The target is a HIT family protein from Vibrio.

Target sequence: LRCSPLNRALCLIWKWSVVMVVFEDDNFMVSPCRSCNIPGYLIVECKDAISSLSQLSVDAQKDLGVLLALLESAVTKTLSPEQVYCARFGESGGNLHFHVFPRSTVVTEQYLEYFPTQEALIHGPILFDWAREYYKVETKTLSQEVIVAADSVIDYLATT

Starting minibinder sequence: SRLRRLTRHLVEAWNRYQADPSSRNRREFISRGFDLIDLQGETGMPEEEFLDRVFPIIAEIQAE

Modelled complex:
Amino acid sequence: LRCSPLNRALCLIWKWSVVMVVFEDDNFMVSPCRSCNIPGYLIVECKDAISSLSQLSVDAQKDLGVLLALLESAVTKTLSPEQVYCARFGESGGNLHFHVFPRSTVVTEQYLEYFPTQEALIHGPILFDWAREYYKVETKTLSQEVIVAADSVIDYLATT
Amino acid sequence: SRLRRLTRHLVEAWNRYQADPSSRNRREFISRGFDLIDLQGETGMPEEEFLDRVFPIIAEIQAE
């Protein structure tokens, strides 16, 4: 019963609600952000316990640049956000990681309810921090909307 | 039953996606999978036990 293509695909959807890998190579893993319900928000994490860019080999540094550009394209083409933020902070003390964050129309409109004076020019860092708190989730399970967006990115990457 | 109805919707969405593998049909199939995940959550049944009930229903529907 479990061997049919449909049964395998269904089992994959269940697995995705717990853990979803959008992209992986020798150095990096890309997955949806698990702490907030923001479709298309991806985390690029170094697999090694490295905390700074300069600790990466030169080849891994080059691969990272290419990966970030590819993910920006994928998020843009699949979600049509108004902007894509690419950010690294490092305050948490974990492995080196980058945020690839889609500033969608929905998020922007909600943000402007709280910050109406920014309509002419969004202050990206304030919006980014606000959105992560506003859409914060109580569990680490991924929502349907997050999974659907991440799957669209996977599909885009597989066809390009 | 609700389980059988949702499972039929899943099989139908799968068949549409297999016939036309568009992004829309793929998203619809995933959405029908989530309808079953939601039902499993309502029952409180473990994932493996729930899927063991779904798989035979899928087989029956596909055999129609």
């Amino acid at each position: 019963l479990r061997c049919s293509p449909l049964n395998r695909a269904l089992c994959l959807i269940w697995k995705w609600s717990v853990v979803m890998v959008v992209f992986e190579d020798d150095n990096f893993m890309v997955s949806p952000c698990r702490s907030c319900n923001i479709p298309g928000y991806l985390i690029v994490e170094c697999k090694d316990a490295i905390s700074s860019l300069s600790q990466l080999s030169v080849d891994a540094q080059k691969d990272l640049g290419v990966l970030l550009a590819l993910l920006e394209s994928a998020v843009t083409k699949t979600l049509s956000p108004e902007q894509v933020y690419c950010a690294r902070f490092g305050e948490s003390g974990g492995n080196l990681h980058f945020h690839v964050f889609p500033r969608s129309t929905v998020v922007t409109e909600q943000y402007l309810e709280y910050f109406p004076t920014q309509e002419a020019l969004i202050h990206g860092p304030i919006l980014f921090d606000w959105a992560r708190e506003y859409y914060k989730v109580e569990t680490k399970t991924l929502s349907q909307e997050v999974i659907v967006a991440a799957d669209s990115v996977i599909d885009y990457l597989a066809t390009t | 039953s609700r389980l059988r109805r949702l499972t039929r919707h899943l099989v139908e969405a799968w068949n549409r996606y297999q016939a036309d593998p568009s992004s829309r049909n793929r998203r619809e199939f995933i959405s029908r999978g989530f309808d079953l995940i939601d039902l499993q959550g309502e029952t409180g049944m473990p994932e493996e036990e729930f899927l063991d009930r779904v798989f035979p229903i899928i087989a029956e529907i596909q055999a129609e």

All structures and outcomes here come from computer prediction, and none is an experimental measurement.

## Design 1: positions 36 and 37

L36Y+I37L is predicted to impair binding severely relative to the starting sequence, which remains the template for further changes. In helix 2 of the template, L36 rests against target L10 and W14, and I37 against target I13 and W14. The variant cannot be placed reliably on the target, so its contacts are unknown. This hydrophobic patch may be sensitive to side-chain shape.

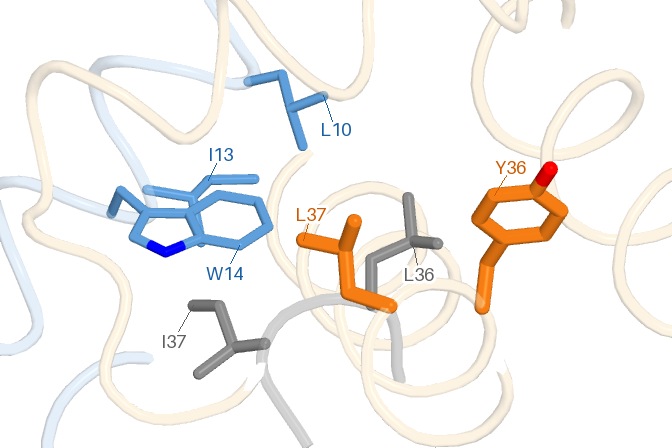
L36Y+I37L laid onto the template's pose near target L10, I13 and W14, with old side chains gray, new ones orange and target residues blue. Here and below, any dashes link polar atoms that lie close in one sampled model; some don't hold up in repeat predictions, and the text doesn't count them.

## Design 2: position 56

P56A ranks better and becomes the template. Binder P56, in helix 3, only grazes target L1, and alanine makes no consistent contact. Binder L36 also loses its contact with target L10. Alanine generally suits a helix better than proline, but the contacts do not explain the gain.

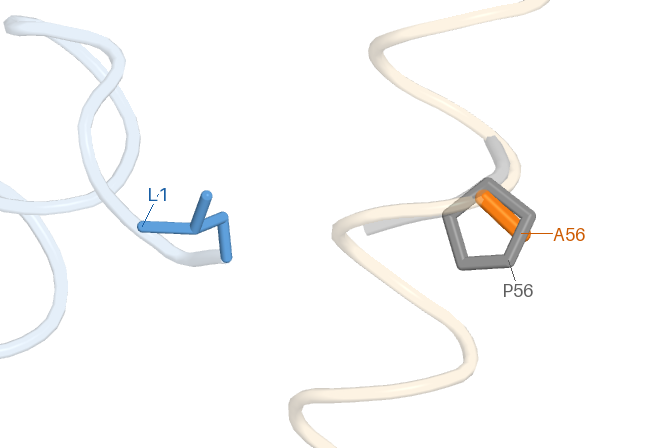
P56A beside target L1.

## Design 3: positions 17, 41, 47 and 56

Y17E+G41R+E47Q+A56P is predicted to boost binding, and this set is carried forward, restoring the original proline. Where glycine had no lasting contact, R41 in binder helix 2 hydrogen-bonds to target S17 and lies against T141. Binder Q47 touches target W14 as glutamate did, while positions 17 and 56 make no steady contact. Binder F34 gains target S143, and L36 regains target L10. The reach of arginine is a plausible source of the gain, although no design isolates it.

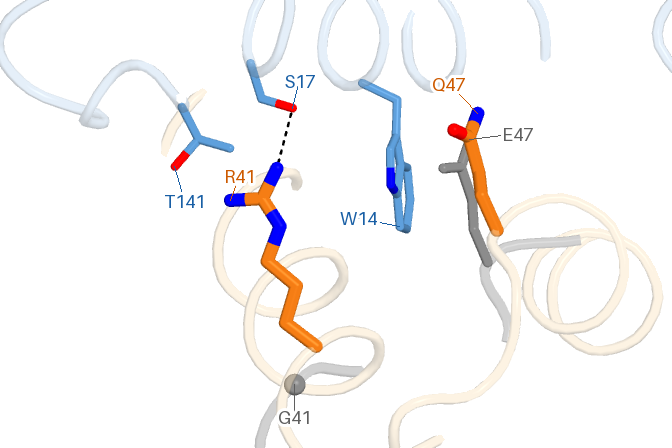
G41R and E47Q with target W14, S17 and T141.

## Design 4: positions 31 and 47

S31R+Q47P is expected to hurt, and the template stands. Binder S31 hydrogen-bonds to target Q144, whereas arginine only leans against it. Binder P47 keeps the contact with target W14. Either a bulky residue at 31 or a proline constraining helix 3 could account for the decline.

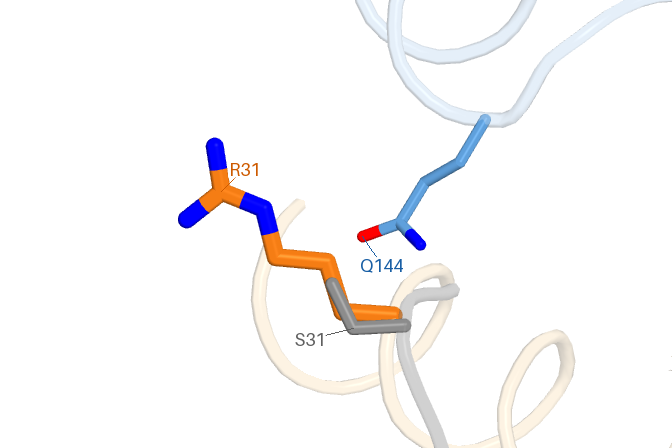
S31R next to target Q144.

## Design 5: positions 31, 40, 41 and 50

S31T+Q40F+R41N+F50L ranks far worse and is dropped. Binder T31 touches target Q144 without serine's hydrogen bond. Neither F40 nor N41 holds a contact, which removes the hydrogen bonds to target W14 and S17, respectively. Phenylalanine lacks a polar group, and asparagine is probably too short. Binder L50 still meets target W14, but L36 loses both target L10 and W14. The damage may be spread over several changes.

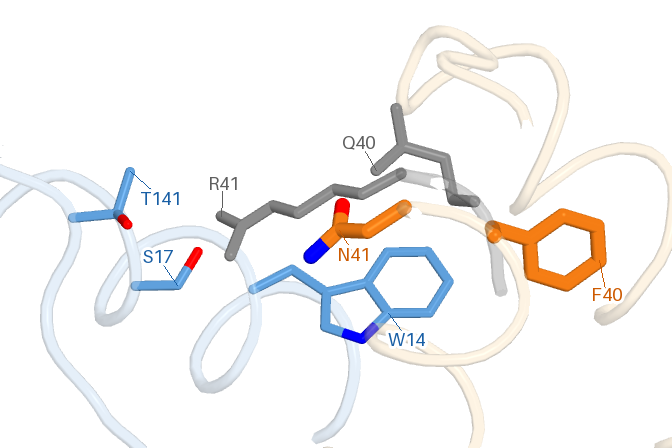
Q40F and R41N around target W14, S17 and T141.

## Design 6: positions 14, 26, 27 and 48

W14L+R26M+R27Y+E48Q is predicted to diminish binding sharply, leaving the template in place. In the template, the binder's W14, in helix 1, covers target P5, L6 and A9, and R27 contacts target V148. Binder R26 and E48 form salt bridges with target D151 and R2, respectively. No dependable pose emerges for the variant. Shrinking the aromatic side chain while neutralizing both salt-bridging residues may remove too much support.

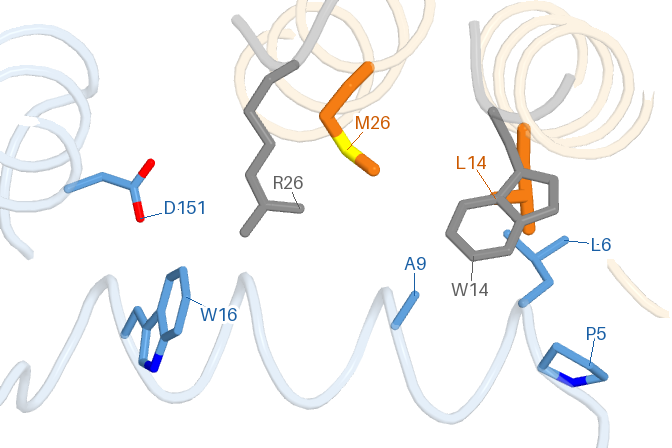
W14L and R26M with target P5, L6, A9, W16 and D151.

## Design 7: positions 37 and 51

I37T+L51I is predicted to be highly damaging and is not kept. Binder T37 trades isoleucine's packing against target I13 and W14 for a hydrogen bond to W14. In helix 3, I51 retains target W14 but loses target L10. The backbone of binder G33 also bonds to target W14, while Q40 no longer does. The new polar contacts apparently cannot replace the lost hydrophobic packing.

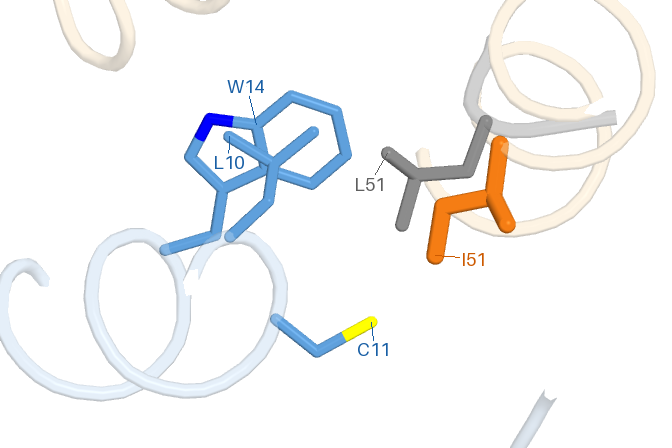
L51I among target L10, C11 and W14.

## Design 8: positions 26, 33, 38 and 62

R26F+G33A+D38E+Q62E ranks worse, so the template is unchanged. Binder F26 lies against target D151 but cannot form arginine's salt bridge. Binder A33 makes a firmer contact with target I13 than glycine did, while I37 loses that partner. Position 38 remains without a steady contact, and position 62 still just brushes target L6. The missing charge pair or crowding near target I13 may be responsible.

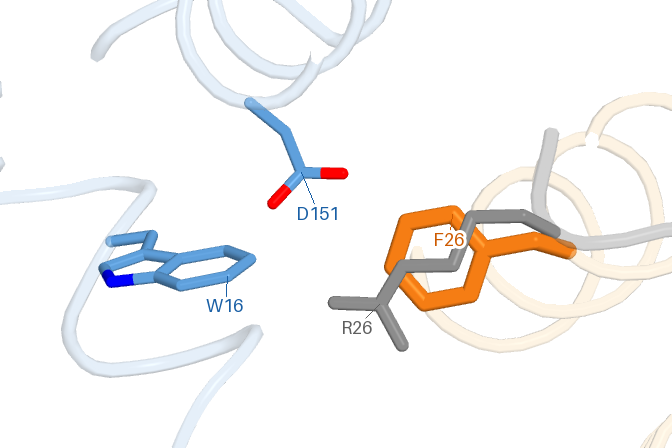
R26F near target W16 and D151.

## Design 9: positions 26 and 55

R26W+F55E is expected to hurt substantially and is set aside. Binder W26 replaces the salt bridge to target D151 with a hydrogen bond. In helix 3, F55 spans target L1, R2, N7 and C11, but glutamate keeps only N7 and forms no salt bridge with R2. This site seems to suit a broad nonpolar ring, though the change at 26 may share the cost.

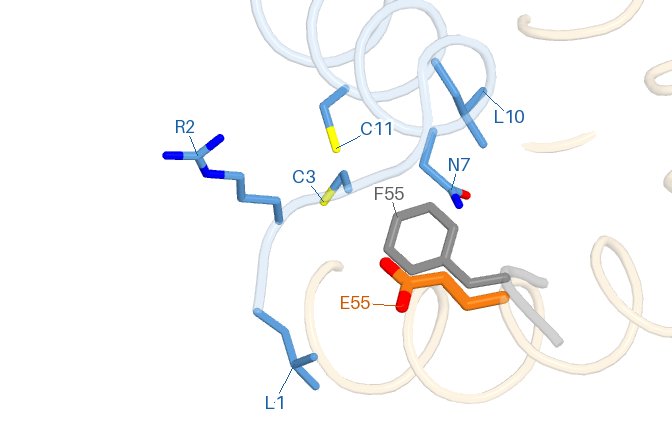
F55E with target L1, R2, C3, N7, L10 and C11.

## Design 10: positions 31 and 51

S31G+L51W is predicted to be tolerated, ranking about level with the template, which is retained. Binder G31 gives up the hydrogen bond to target Q144, and W51 contacts target L10 and W14 as leucine did. Binder L36 loses its packing on target W14, and Q40 its hydrogen bond to it. Unless the changes offset each other, position 51 has room for a larger hydrophobic residue and neither hydrogen bond is essential.

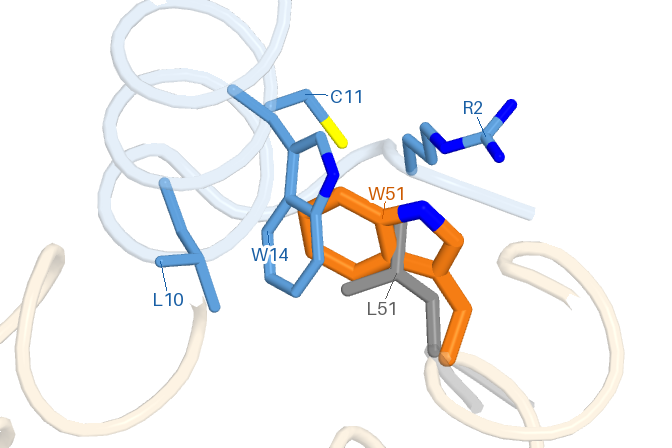
L51W against target R2, L10, C11 and W14.

## Design 11: positions 11, 37, 48 and 50

Binding is predicted to fall steeply with V11E+I37A+E48D+F50L, and none of these changes is adopted. Binder A37 keeps target W14 but no longer reaches I13, and the shorter D48 loses the salt bridge to target R2. Binder E11 still touches target L6, now placing a charge beside a nonpolar residue, and L50 stays on target W14. The hydrogen bonds from binder Q40 and R41 disappear. Smaller side chains at 37 and 50 may leave the hydrophobic patch underfilled.

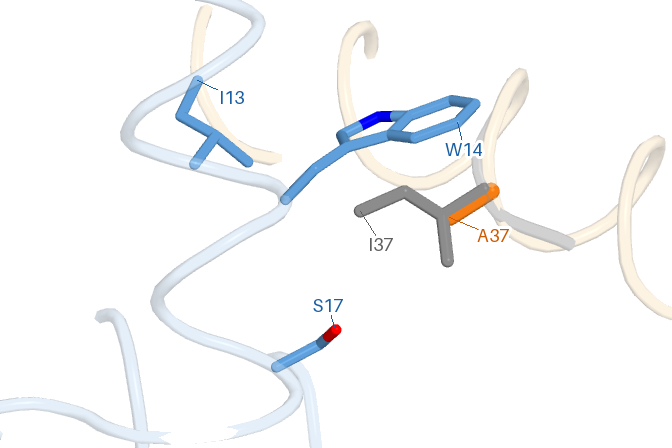
I37A facing target I13, W14 and S17.

## Design 12: position 36

L36K alone ranks far worse, and the template keeps leucine. Lysine stays against target W14 but loses target L10, and binder Q40 loses its hydrogen bond to target W14. Each of these contacts was also lost without a net penalty, in designs 2 and 10 respectively. The likelier cost is therefore a charged group in a hydrophobic site.

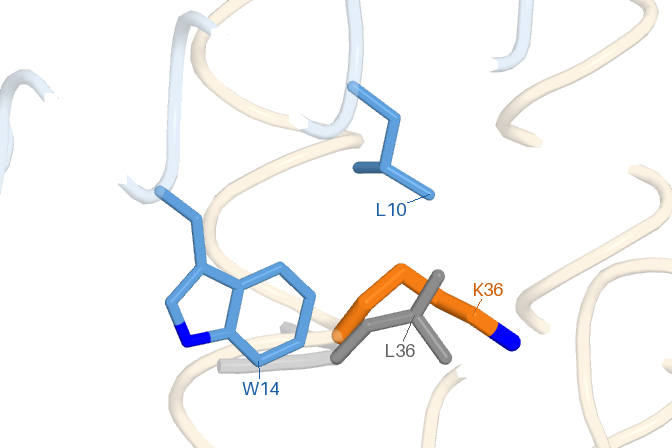
L36K beside target L10 and W14.

## Design 13: positions 27 and 31

R27K+S31A is predicted to improve binding and becomes the template. Binder K27 contacts target V148 as arginine did. Binder A31 has only slight contact with target Q144 and no hydrogen bond, again suggesting that this bond is dispensable. The contacts offer no clear reason for the gain, although alanine may stabilize helix 2.

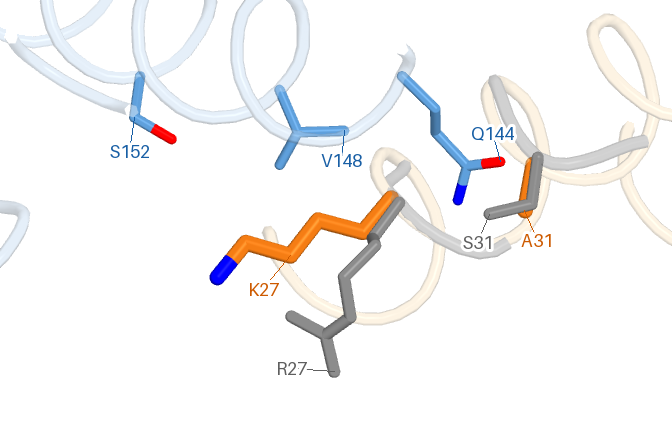
R27K and S31A near target Q144, V148 and S152.

## Design 14: positions 14, 27, 34 and 37

W14M+K27F+F34K+I37W is predicted to impair binding heavily and is discarded. The binder adopts a different pose. Its M14 keeps only target A9, and F27 moves from target V148 to M29, E45 and K47. Binder F34 had contacted target I13, S17, S143, Q144 and I147, whereas lysine meets V21 instead. Binder W37 holds target I13 but swaps W14 for W16. Losing the aromatic residues at 14 and 34 while enlarging 37 probably undermines the original fit.

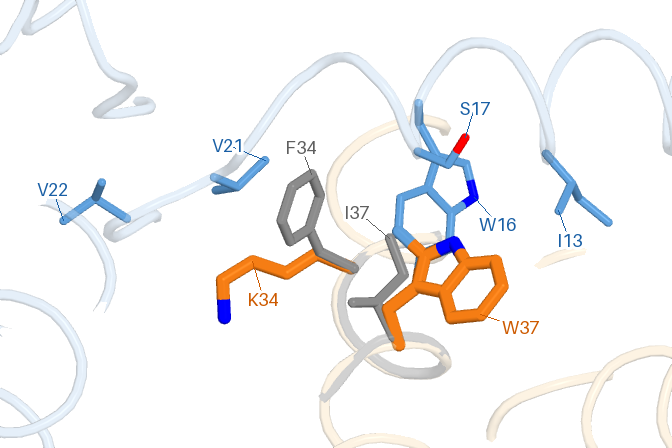
F34K and I37W with target I13, W16, S17, V21 and V22, the old binder laid onto the new pose.

## Design 15: positions 31 and 37

A31I+I37F ranks far worse, so the template stays. Binder I31 makes fuller contact with target Q144, and F37 keeps target W14 but exchanges I13 for S17. Binder F34 loses target S17 and S143, and L36 loses target L10, although R26 and I30 pick up contacts. The added bulk may displace neighbouring side chains on helix 2.

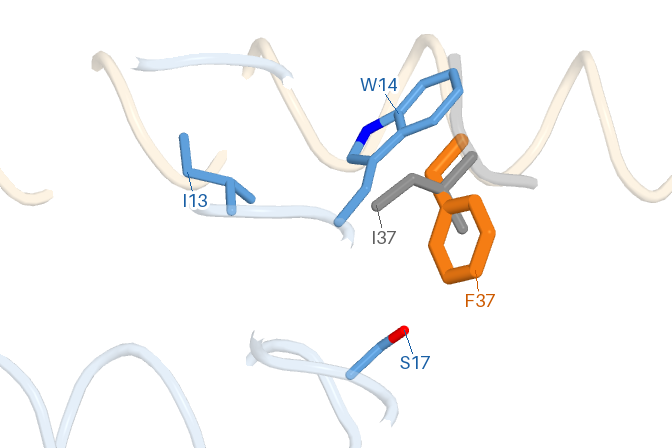
I37F with target I13, W14 and S17.

## Design 16: positions 27, 40, 51 and 55

K27Y+Q40T+L51I+F55M is expected to hurt considerably and is not carried forward. Binder Y27 keeps target V148. Binder T40 touches target W14 without a hydrogen bond, which Q47 now supplies. Binder I51 leaves target L10 and W14 and only skims C11, while M55 retains target L1 and N7 but loses R2 and C11. Thinner packing along helix 3 is a likely contributor.

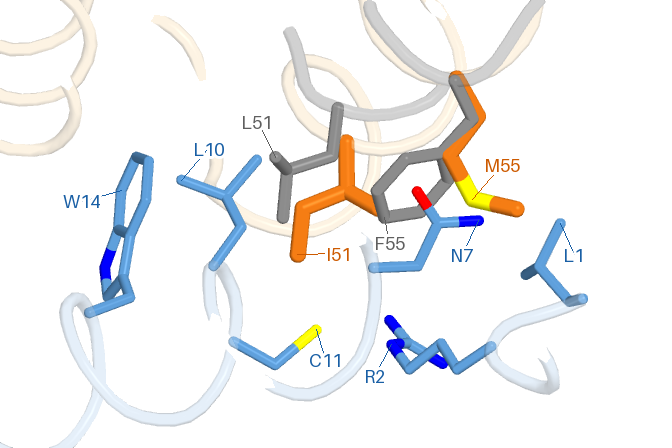
L51I and F55M with target L1, R2, N7, L10, C11 and W14.

## What the predictions favor

Design 13 is the best overall. It carries Y17E+R27K+S31A+G41R+E47Q, ranks far better than the starting sequence and has a confidently predicted interface.

Final sequence: SRLRRLTRHLVEAWNREQADPSSRNRKEFIARGFDLIDLQRETGMPQEEFLDRVFPIIAEIQAE

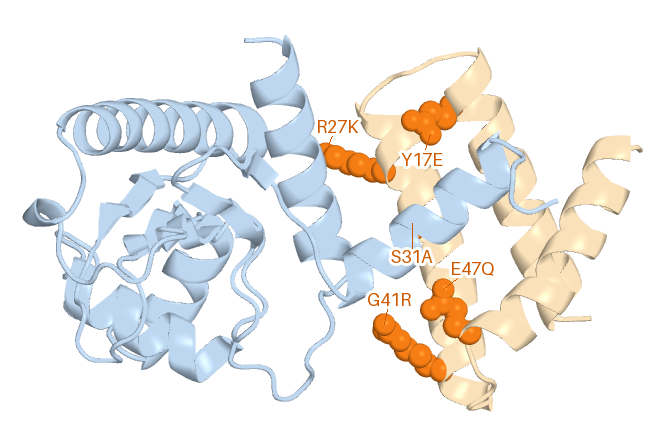
The final complex, with the target pale blue, the binder pale orange and side chains that differ from the start as orange spheres.

The predictions favor close hydrophobic coverage of the target helix bearing L6, A9, L10, I13 and W14. Binder L36, I37, F50 and L51 surround target W14, while binder L10, W14 and F29 cover the area around target L6. Leucine at 36 has the most direct support, since lysine there is damaging by itself. Isoleucine looks best at 37, where every replacement ranks far worse, though always alongside other changes. Position 51 appears to accept leucine or tryptophan, whereas both designs with isoleucine fare poorly. Aromatic residues are favored at binder positions 14, 34 and 55, with F34 linking target I13 to Q144 and I147, and F55 covering the target's N-terminal end.

Around this core, the predictions favor long polar side chains: binder R26 paired with target D151, R41 reaching target S17 and T141, and Q40 beside target W14. Binder position 31 does best with a small residue and needs no hydrogen bond to target Q144, and lysine at 27 suits the contact with target V148. The changes to avoid are charges in the hydrophobic patch, altered size or branching at 37, bulk at 31, and loss of the aromatic rings or the positive charge at 26. Most of these preferences are inferred from combined changes.